# Shaping a minibinder against an HPt domain

The target is an HPt (histidine-containing phosphotransfer) domain-containing protein from Pseudomonadota.

Target sequence: MSDPVLNLDKLNAWRQMDPEGGAGFIKKLITIYLSSAPAFQIRIEHAIQAADSDALVRAAHTFKSSASNIGAELLADICRQLEEYGDKNQLSEATELLVEMQNESQRVITALKELLEEC

Starting binder: SEDEEEELDAQQLEFFLLILGLLIRYAKKIDPELIEEIIKAVEKEIGKYPSFEENAKEKDGMDNLISIALKIIEENQ

Folding the sequences together gives this model.
């Protein structure tokens, strides 16, 4: 079985902590993520193209944190691997992950936009 | 530096403030004494650094603060 794109249990936990009892917090969280997600992806791509391991580490770490906050755990794990490859200056291995990162990032964006439409 | 990197750093701080604010408001709802416990634990972790800004620059600095607050809430709920 493939893993889900979003950890809905984590998102539901955030939603249930909302003092207003609705979707207000989770909508804000999703909106912040969607405003920055394309830029995170571009930063990683540029760092690898430039062979800049330090830039890759920084970009992957930030994207990992953002993905984790929104429950995108597979994307966060891909970013963790990119961060490790940056730490080890293994840019060829990082390049092999780019397509997987790009595909998973798009799946996350699509799923989050669908959640916003349901609210 | 590039404008994109500065904007992304600001949005990471925005995520942090939004999530921590939620956890504080939730703690107030379930047990207001948890707020003091959360603040003390967060301040203790930040105190390992010269400032909050130095904590936030650490690889997992802000995520660790969120984890601390969340653990306190989970252990008392």
């Amino acid at each position: 079985m493939s893993d889900p794109v979003l950890n809905l249990d984590k998102l539901n936990a955030w939603r249930q902590m909302d003092p207003e009892g609705g979707a207000g917090f989770i909508k804000k969280l999703i909106t912040i993520y969607l405003s920055s997600a394309p830029a995170f992806q571009i930063r990683i791509e540029h760092a690898i193209q430039a062979a800049d391991s330090d830039a890759l580490v920084r970009a992957a770490h930030t994207f990992k944190s953002s993905a984790s906050n929104i429950g995108a755990e597979l994307l966060a794990d891909i970013c963790r691997q990119l961060e490790e490859y940056g730490d080890k200056n293994q840019l060829s291995e990082a390049t092999e992950l780019l397509v997987e990162m790009q595909n998973e990032s798009q799946r996350v964006i699509t799923a989050l936009k669908e959640l916003l439409e349901e609210c | 530096s590039e404008d994109e990197e500065e904007e992304l750093d600001a949005q990471q701080l925005e995520f942090f403030l939004l999530i921590l604010g939620l956890l504080i408001r939730y703690a107030k709802k379930i047990d207001p004494e948890l707020i003091e416990e959360i603040i003390k634990a967060v301040e203790k972790e930040i105190g390992k650094y010269p400032s909050f800004e130095e904590n936030a620059k650490e690889k997992d600095g802000m995520d660790n603060l969120i984890s601390i607050a969340l653990k306190i809430i989970e252990e008392n709920q």

Every structure and outcome here is a computed prediction, and none has been checked by experiment.

## Along the binder's first helix

The Q11K+E14K variant is predicted to be a far weaker binder than its parent, the starting design. In helix 1, Gln11 originally rests against target Ser36 and Glu14 against target Ile32. With both lysines, the binder cannot be placed reliably, so there are no new contacts to explain the loss.

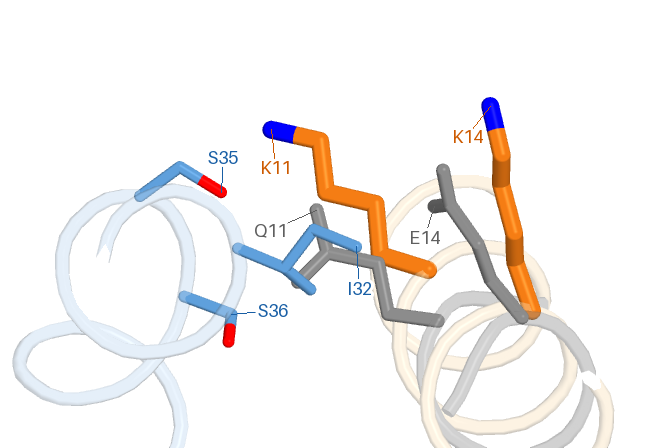
Q11K+E14K near target Ile32, Ser35 and Ser36, with old side chains gray, new ones orange and target residues blue. Each close-up shows one of several predicted models, with close polar atoms joined by dashes; the text follows the consensus of the predictions, so the two can differ.

Given D3S+Q11K+I35G, predicted binding rises sharply, and this becomes the parent. Lys11 keeps the contact with target Ser36 and hydrogen-bonds to the backbone of target Ser35, while binder Glu5 and Asp9 gain salt bridges to target Arg43. Binder positions 3 (helix 1) and 35 (helix 2) make no lasting contact before or after, though either could contribute indirectly.

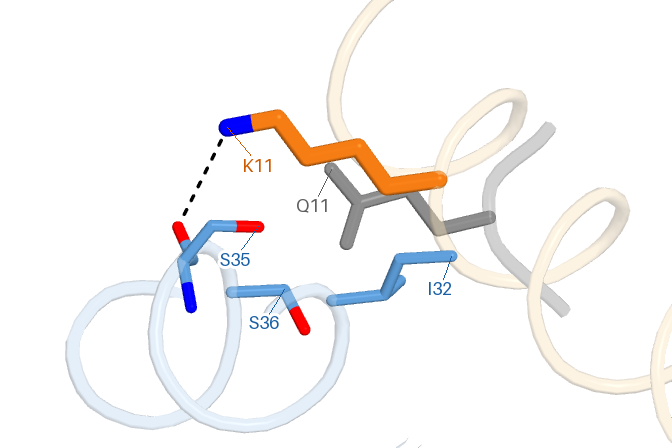
Q11K beside target Ile32, Ser35 and Ser36.

The affinity of E14D+L22Y+D63A is expected to sink far below the parent's. The shorter Asp14 loses target Ile32, and Ala63 in helix 4 cannot keep aspartate's hydrogen bond to target Ser65. In helix 1, Leu22 lay against the target's hydrophobic Trp14, Met17 and Phe25; tyrosine trades the first two for target Pro19 and a hydrogen bond to target Lys28.

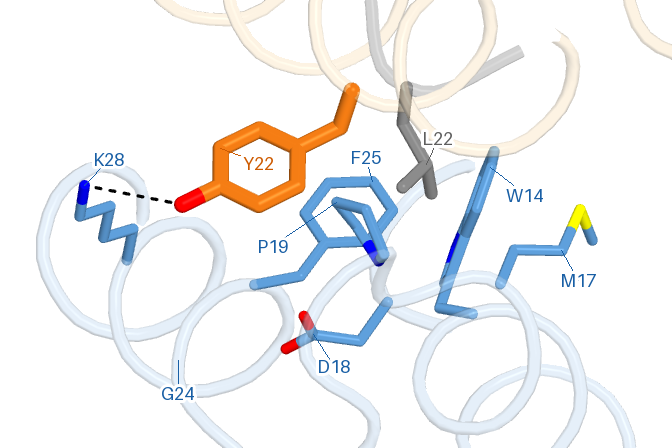
L22Y among target Trp14, Met17, Pro19, Phe25 and Lys28.

L22F+I66P is modelled as a weaker binder than the parent. Phe22 keeps leucine's partners and adds target Asp18 and Pro19, but binder Arg25 and Lys29 lose that proline. Position 66, previously without steady contact, now grazes target Asn69. Proline may distort helix 4, where Asp60 loses its hydrogen bond to target His61.

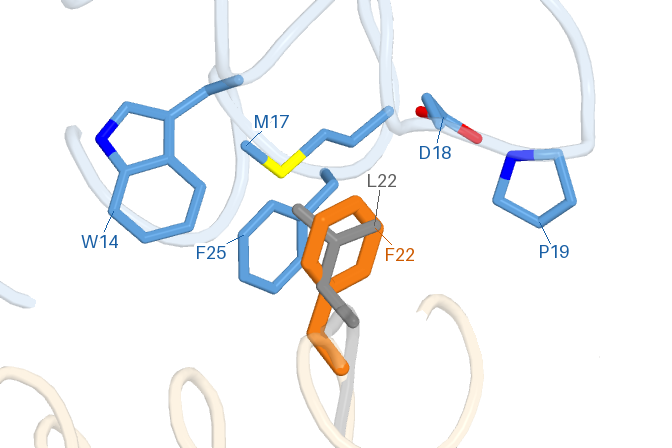
L22F with target Trp14, Met17, Asp18, Pro19 and Phe25.

With L8I+L18K+L22M, all in helix 1, computed binding drops steeply. Ile8 loses target Ser36, while Met22 retains leucine's partners. Leu18 touched target Phe25, Lys28, Leu29 and Ile32, and lysine keeps only Ile32. A positive charge plausibly fits poorly on a greasy surface that already carries a lysine.

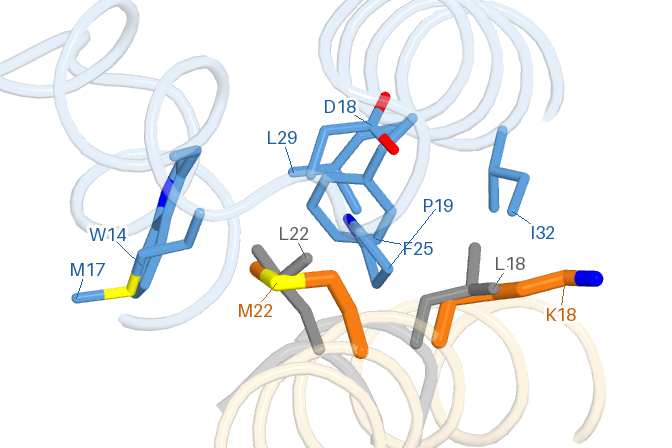
L18K+L22M facing target Trp14, Met17, Phe25, Leu29 and Ile32.

The affinity of K11L+K44E is expected to stay level with that of the parent, which is retained. Leu11 lies against target Ser35 and Ser36 without lysine's hydrogen bond, suggesting that packing can stand in for it. Position 44, in helix 2, has no stable contact either way.

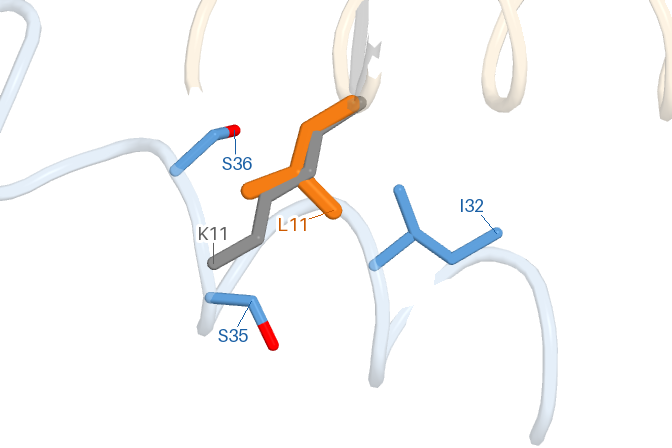
K11L next to target Ile32, Ser35 and Ser36.

## The middle of helix 1

E14K+F16N is predicted to be a stronger binder than the parent and replaces it. Lys14 touches target Ile32 as glutamate did. Phe16 leaned on target Ser65, whereas Asn16 only brushes that serine and target Asn69, so a large ring may be unnecessary at this polar spot. Binder Lys57 also gains a backbone hydrogen bond with target Arg58. Both lysines from the first trial are now present, so their effect appears to depend on the surrounding sequence.

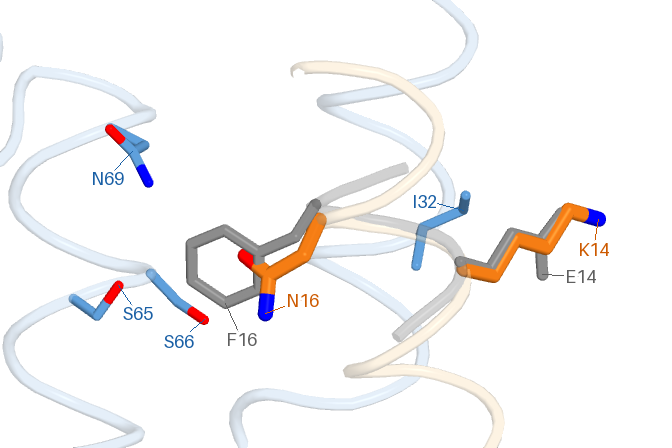
E14K+F16N near target Ile32, Ser65, Ser66 and Asn69.

Given K11R+F15D, modelled binding falls sharply. Phe15 nestled among target Leu29, Ile32, Tyr33, Ser66 and Asn69; aspartate keeps only Ile32 and hydrogen-bonds to target Ser36. Arg11 exchanges target Ser35 for Phe40, and the binder shifts position. Putting a charge into the ring's partly hydrophobic seat is a likely cost.

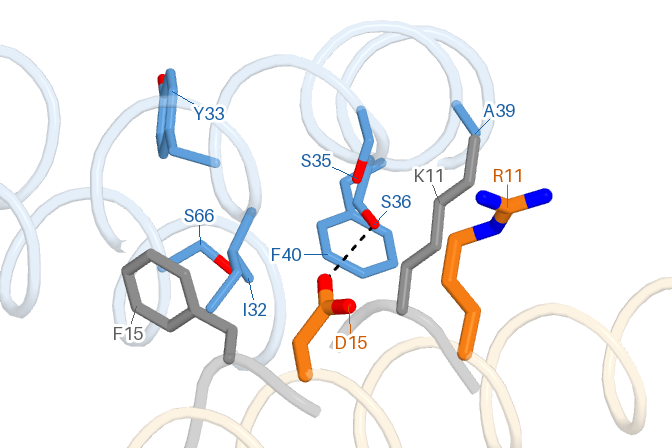
K11R+F15D amid target Ile32, Tyr33, Ser36, Phe40 and Ser66.

The affinity of K11E+L22F+K59S is expected to land far below the parent's. Glu11 leaves target Ser35 and Ser36 and merely skims Ile32. Phe22 gains target Asp18 and Pro19 but loses Trp14. In a binder loop, Ser59 still holds target His61 but lacks the charge for lysine's salt bridge to target Glu83. Any of these losses could matter.

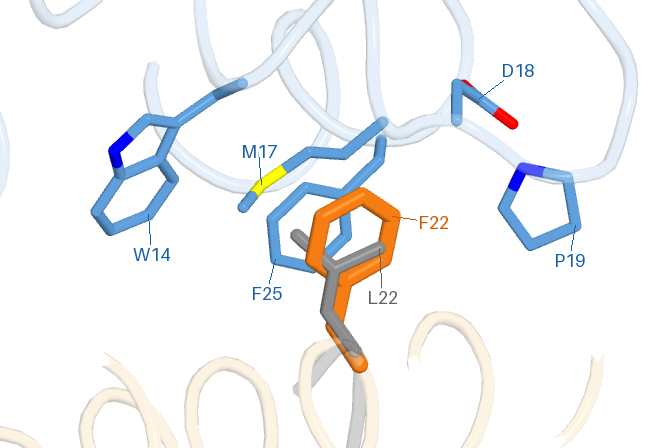
L22F beside target Trp14, Met17, Asp18, Pro19 and Phe25.

## Around target His61, Ser65 and Ser66

K57T+D63E makes a weaker predicted binder than the parent. Asp63 hydrogen-bonded to target Ser65, and the longer glutamate bonds to target His61 as well. However, binder Lys59 loses its hold on that histidine, and Thr57 in helix 3 loses the bond with target Arg58. The glutamate may be displacing a useful neighbour.

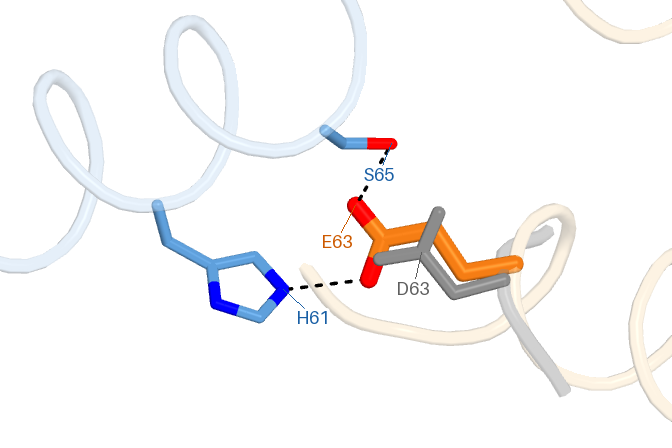
D63E with target His61 and Ser65.

With Q12N+K14E, computed binding drops. Asn12 in helix 1 keeps glutamine's contacts with target Phe40 and Thr62 and adds a hydrogen bond to target Ser66. Position 14 stays on target Ile32 despite the charge reversal. Binder Lys57 loses target Arg58, but the local contacts offer no clear explanation.

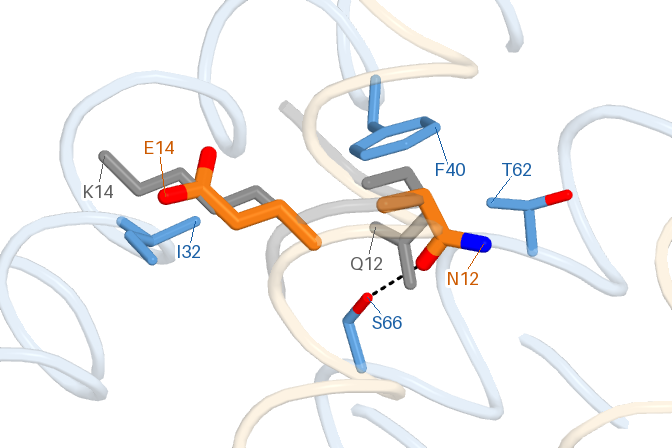
Q12N+K14E near target Ile32, Phe40, Thr62 and Ser66.

The affinity of F15Y+R25V is expected to sink far below the parent's. Tyr15 hydrogen-bonds to the backbone of target Ser66 but loses target Tyr33, and binder Lys11 slips off target Ser36. Farther along helix 1, Val25 touches target Pro19 as arginine did. The ring's seat may tolerate a hydroxyl poorly, though removing the arginine could also matter.

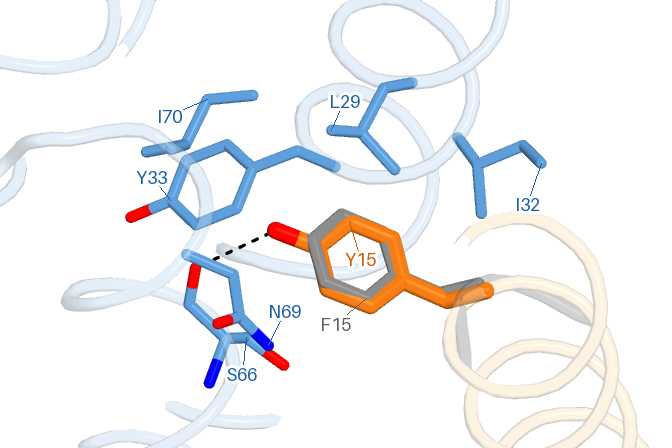
F15Y among target Leu29, Ile32, Tyr33, Ser66 and Asn69.

## The target's Trp14 patch and the surface beyond

N55Y+L70K is predicted to be a stronger binder and becomes the parent. In helix 4, Leu70 had no lasting contact, whereas Lys70 lies against target Trp14. Lysine's long chain and positive tip can suit an aromatic ring, which may explain the gain. Position 55 in helix 3 has no stable partner either way, but an indirect contribution remains possible.

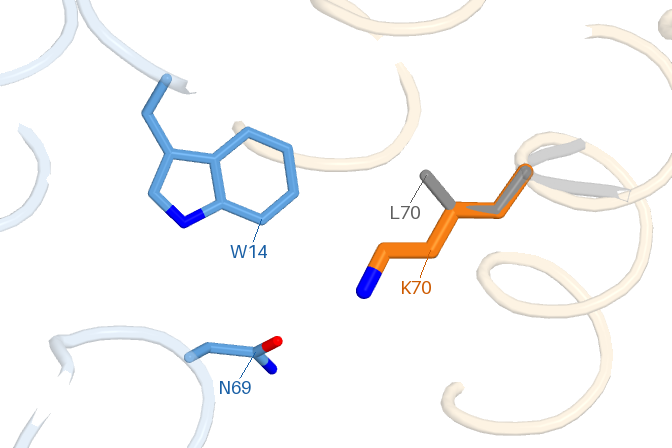
L70K beside target Trp14 and Asn69.

Given L22S+L23F, modelled binding drops steeply. Small, polar Ser22 retains target Phe25 but gives up Trp14 and Met17. Its neighbour Phe23 touches those two target residues just as Leu23 did, so poorer coverage of the hydrophobic patch by position 22 is the likelier cause.

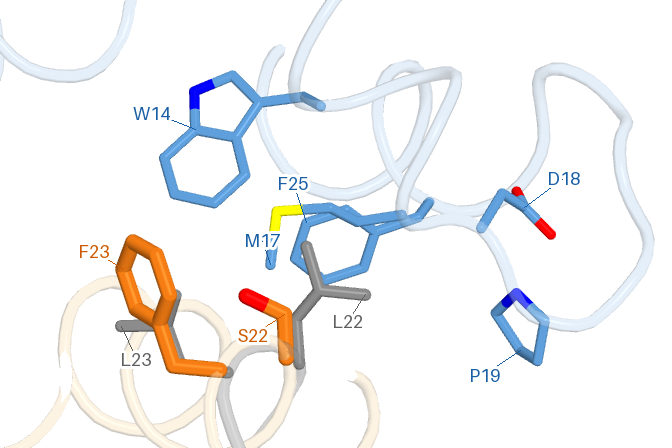
L22S+L23F facing target Trp14, Met17 and Phe25.

The affinity of K14R+D60N is expected to match the parent's, and the edits are not kept. Arg14 touches target Ile32 more lightly than lysine did. Asn60 preserves aspartate's hydrogen bond to target His61, suggesting that this helix 4 contact does not require a negative charge.

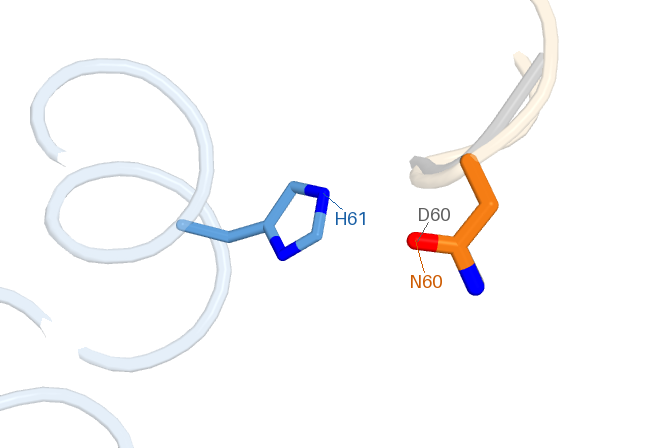
D60N next to target His61.

F15A+Y26K is modelled as a far weaker binder than the parent. Ala15 scarcely reaches target Leu29, Ile32 and Asn69 and loses Ser66, probably leaving a hollow where the ring sat. Lys26, also in helix 1, keeps tyrosine's contact with target Met17.

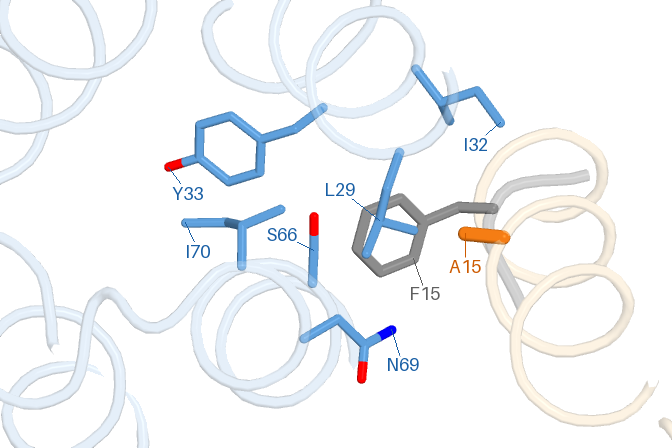
F15A amid target Leu29, Ile32, Ser66 and Asn69.

With F15Q+N16S+L22M, predicted binding falls sharply. Gln15 hydrogen-bonds to target Ser66 and Asn69 but loses Ile32. Ser16 grazes target Asn69 as before, and Met22 keeps leucine's partners. The new polar bonds apparently cannot replace the ring's packing, although the other edits may share the cost.

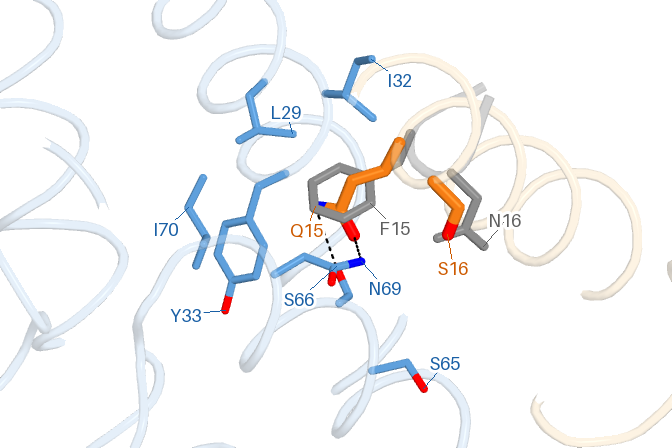
F15Q+N16S near target Leu29, Ile32, Ser65, Ser66 and Asn69.

The affinity of E5T+K70W is expected to fall below the parent's. Early in helix 1, Glu5 held target Arg43 by a salt bridge and a backbone hydrogen bond; threonine hardly reaches it. Trp70 keeps target Trp14 and adds Met17, but binder Leu23 loses that target tryptophan, perhaps through crowding.

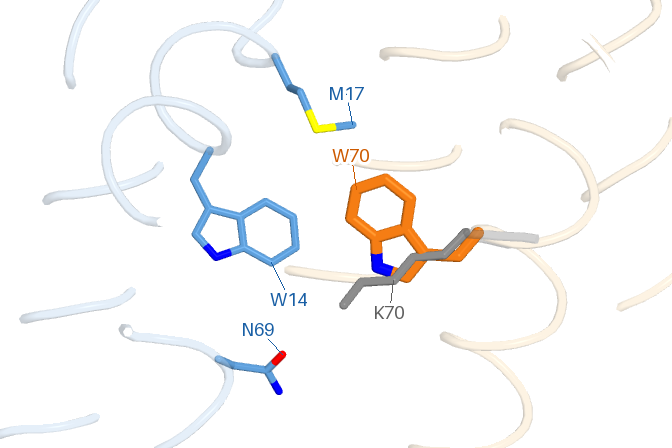
K70W with target Trp14, Met17 and Asn69.

## The whole interface

The best design carries D3S+Q11K+E14K+F16N+I35G+N55Y+L70K. It is predicted to bind far better than the starting design, with a confidently modelled interface.

Final sequence: SESEEEELDAKQLKFNLLILGLLIRYAKKIDPELGEEIIKAVEKEIGKYPSFEEYAKEKDGMDNLISIAKKIIEENQ

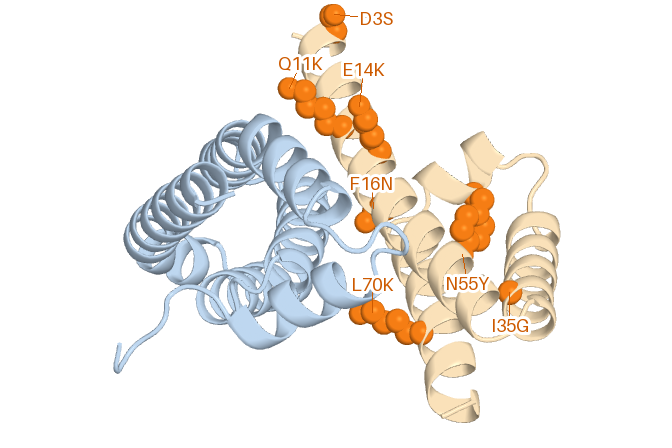
The final complex, with the target pale blue, the binder pale orange and side chains that differ from the start as orange spheres.

The predictions favor a hydrophobic stripe along binder helix 1: Leu8, Phe15, Leu18, Ile19, Leu22 and Leu23. The strongest cases are for phenylalanine at 15, against target Leu29 and Ile32, and leucine at 22, against target Trp14, Met17 and Phe25. Every variant replacing either fares worse, although each carries other edits too.

Around that stripe, they favor acidic Glu5 and Asp9 facing target Arg43, Lys59 bridging to target Glu83, and Lys70 against target Trp14. Short hydrogen-bonding side chains suit binder positions 60 and 63, near target His61 and Ser65. There is some freedom at binder position 11 (lysine or leucine), 14 (lysine or arginine) and 60 (aspartate or asparagine), and position 16 need not be aromatic.

The binder edits to avoid, on these predictions, are small or polar replacements for Phe15, aromatic or small polar ones for Leu22, lysine at 18 and proline within helix 4. An added hydrogen bond is a poor reason to keep an edit when it costs existing packing.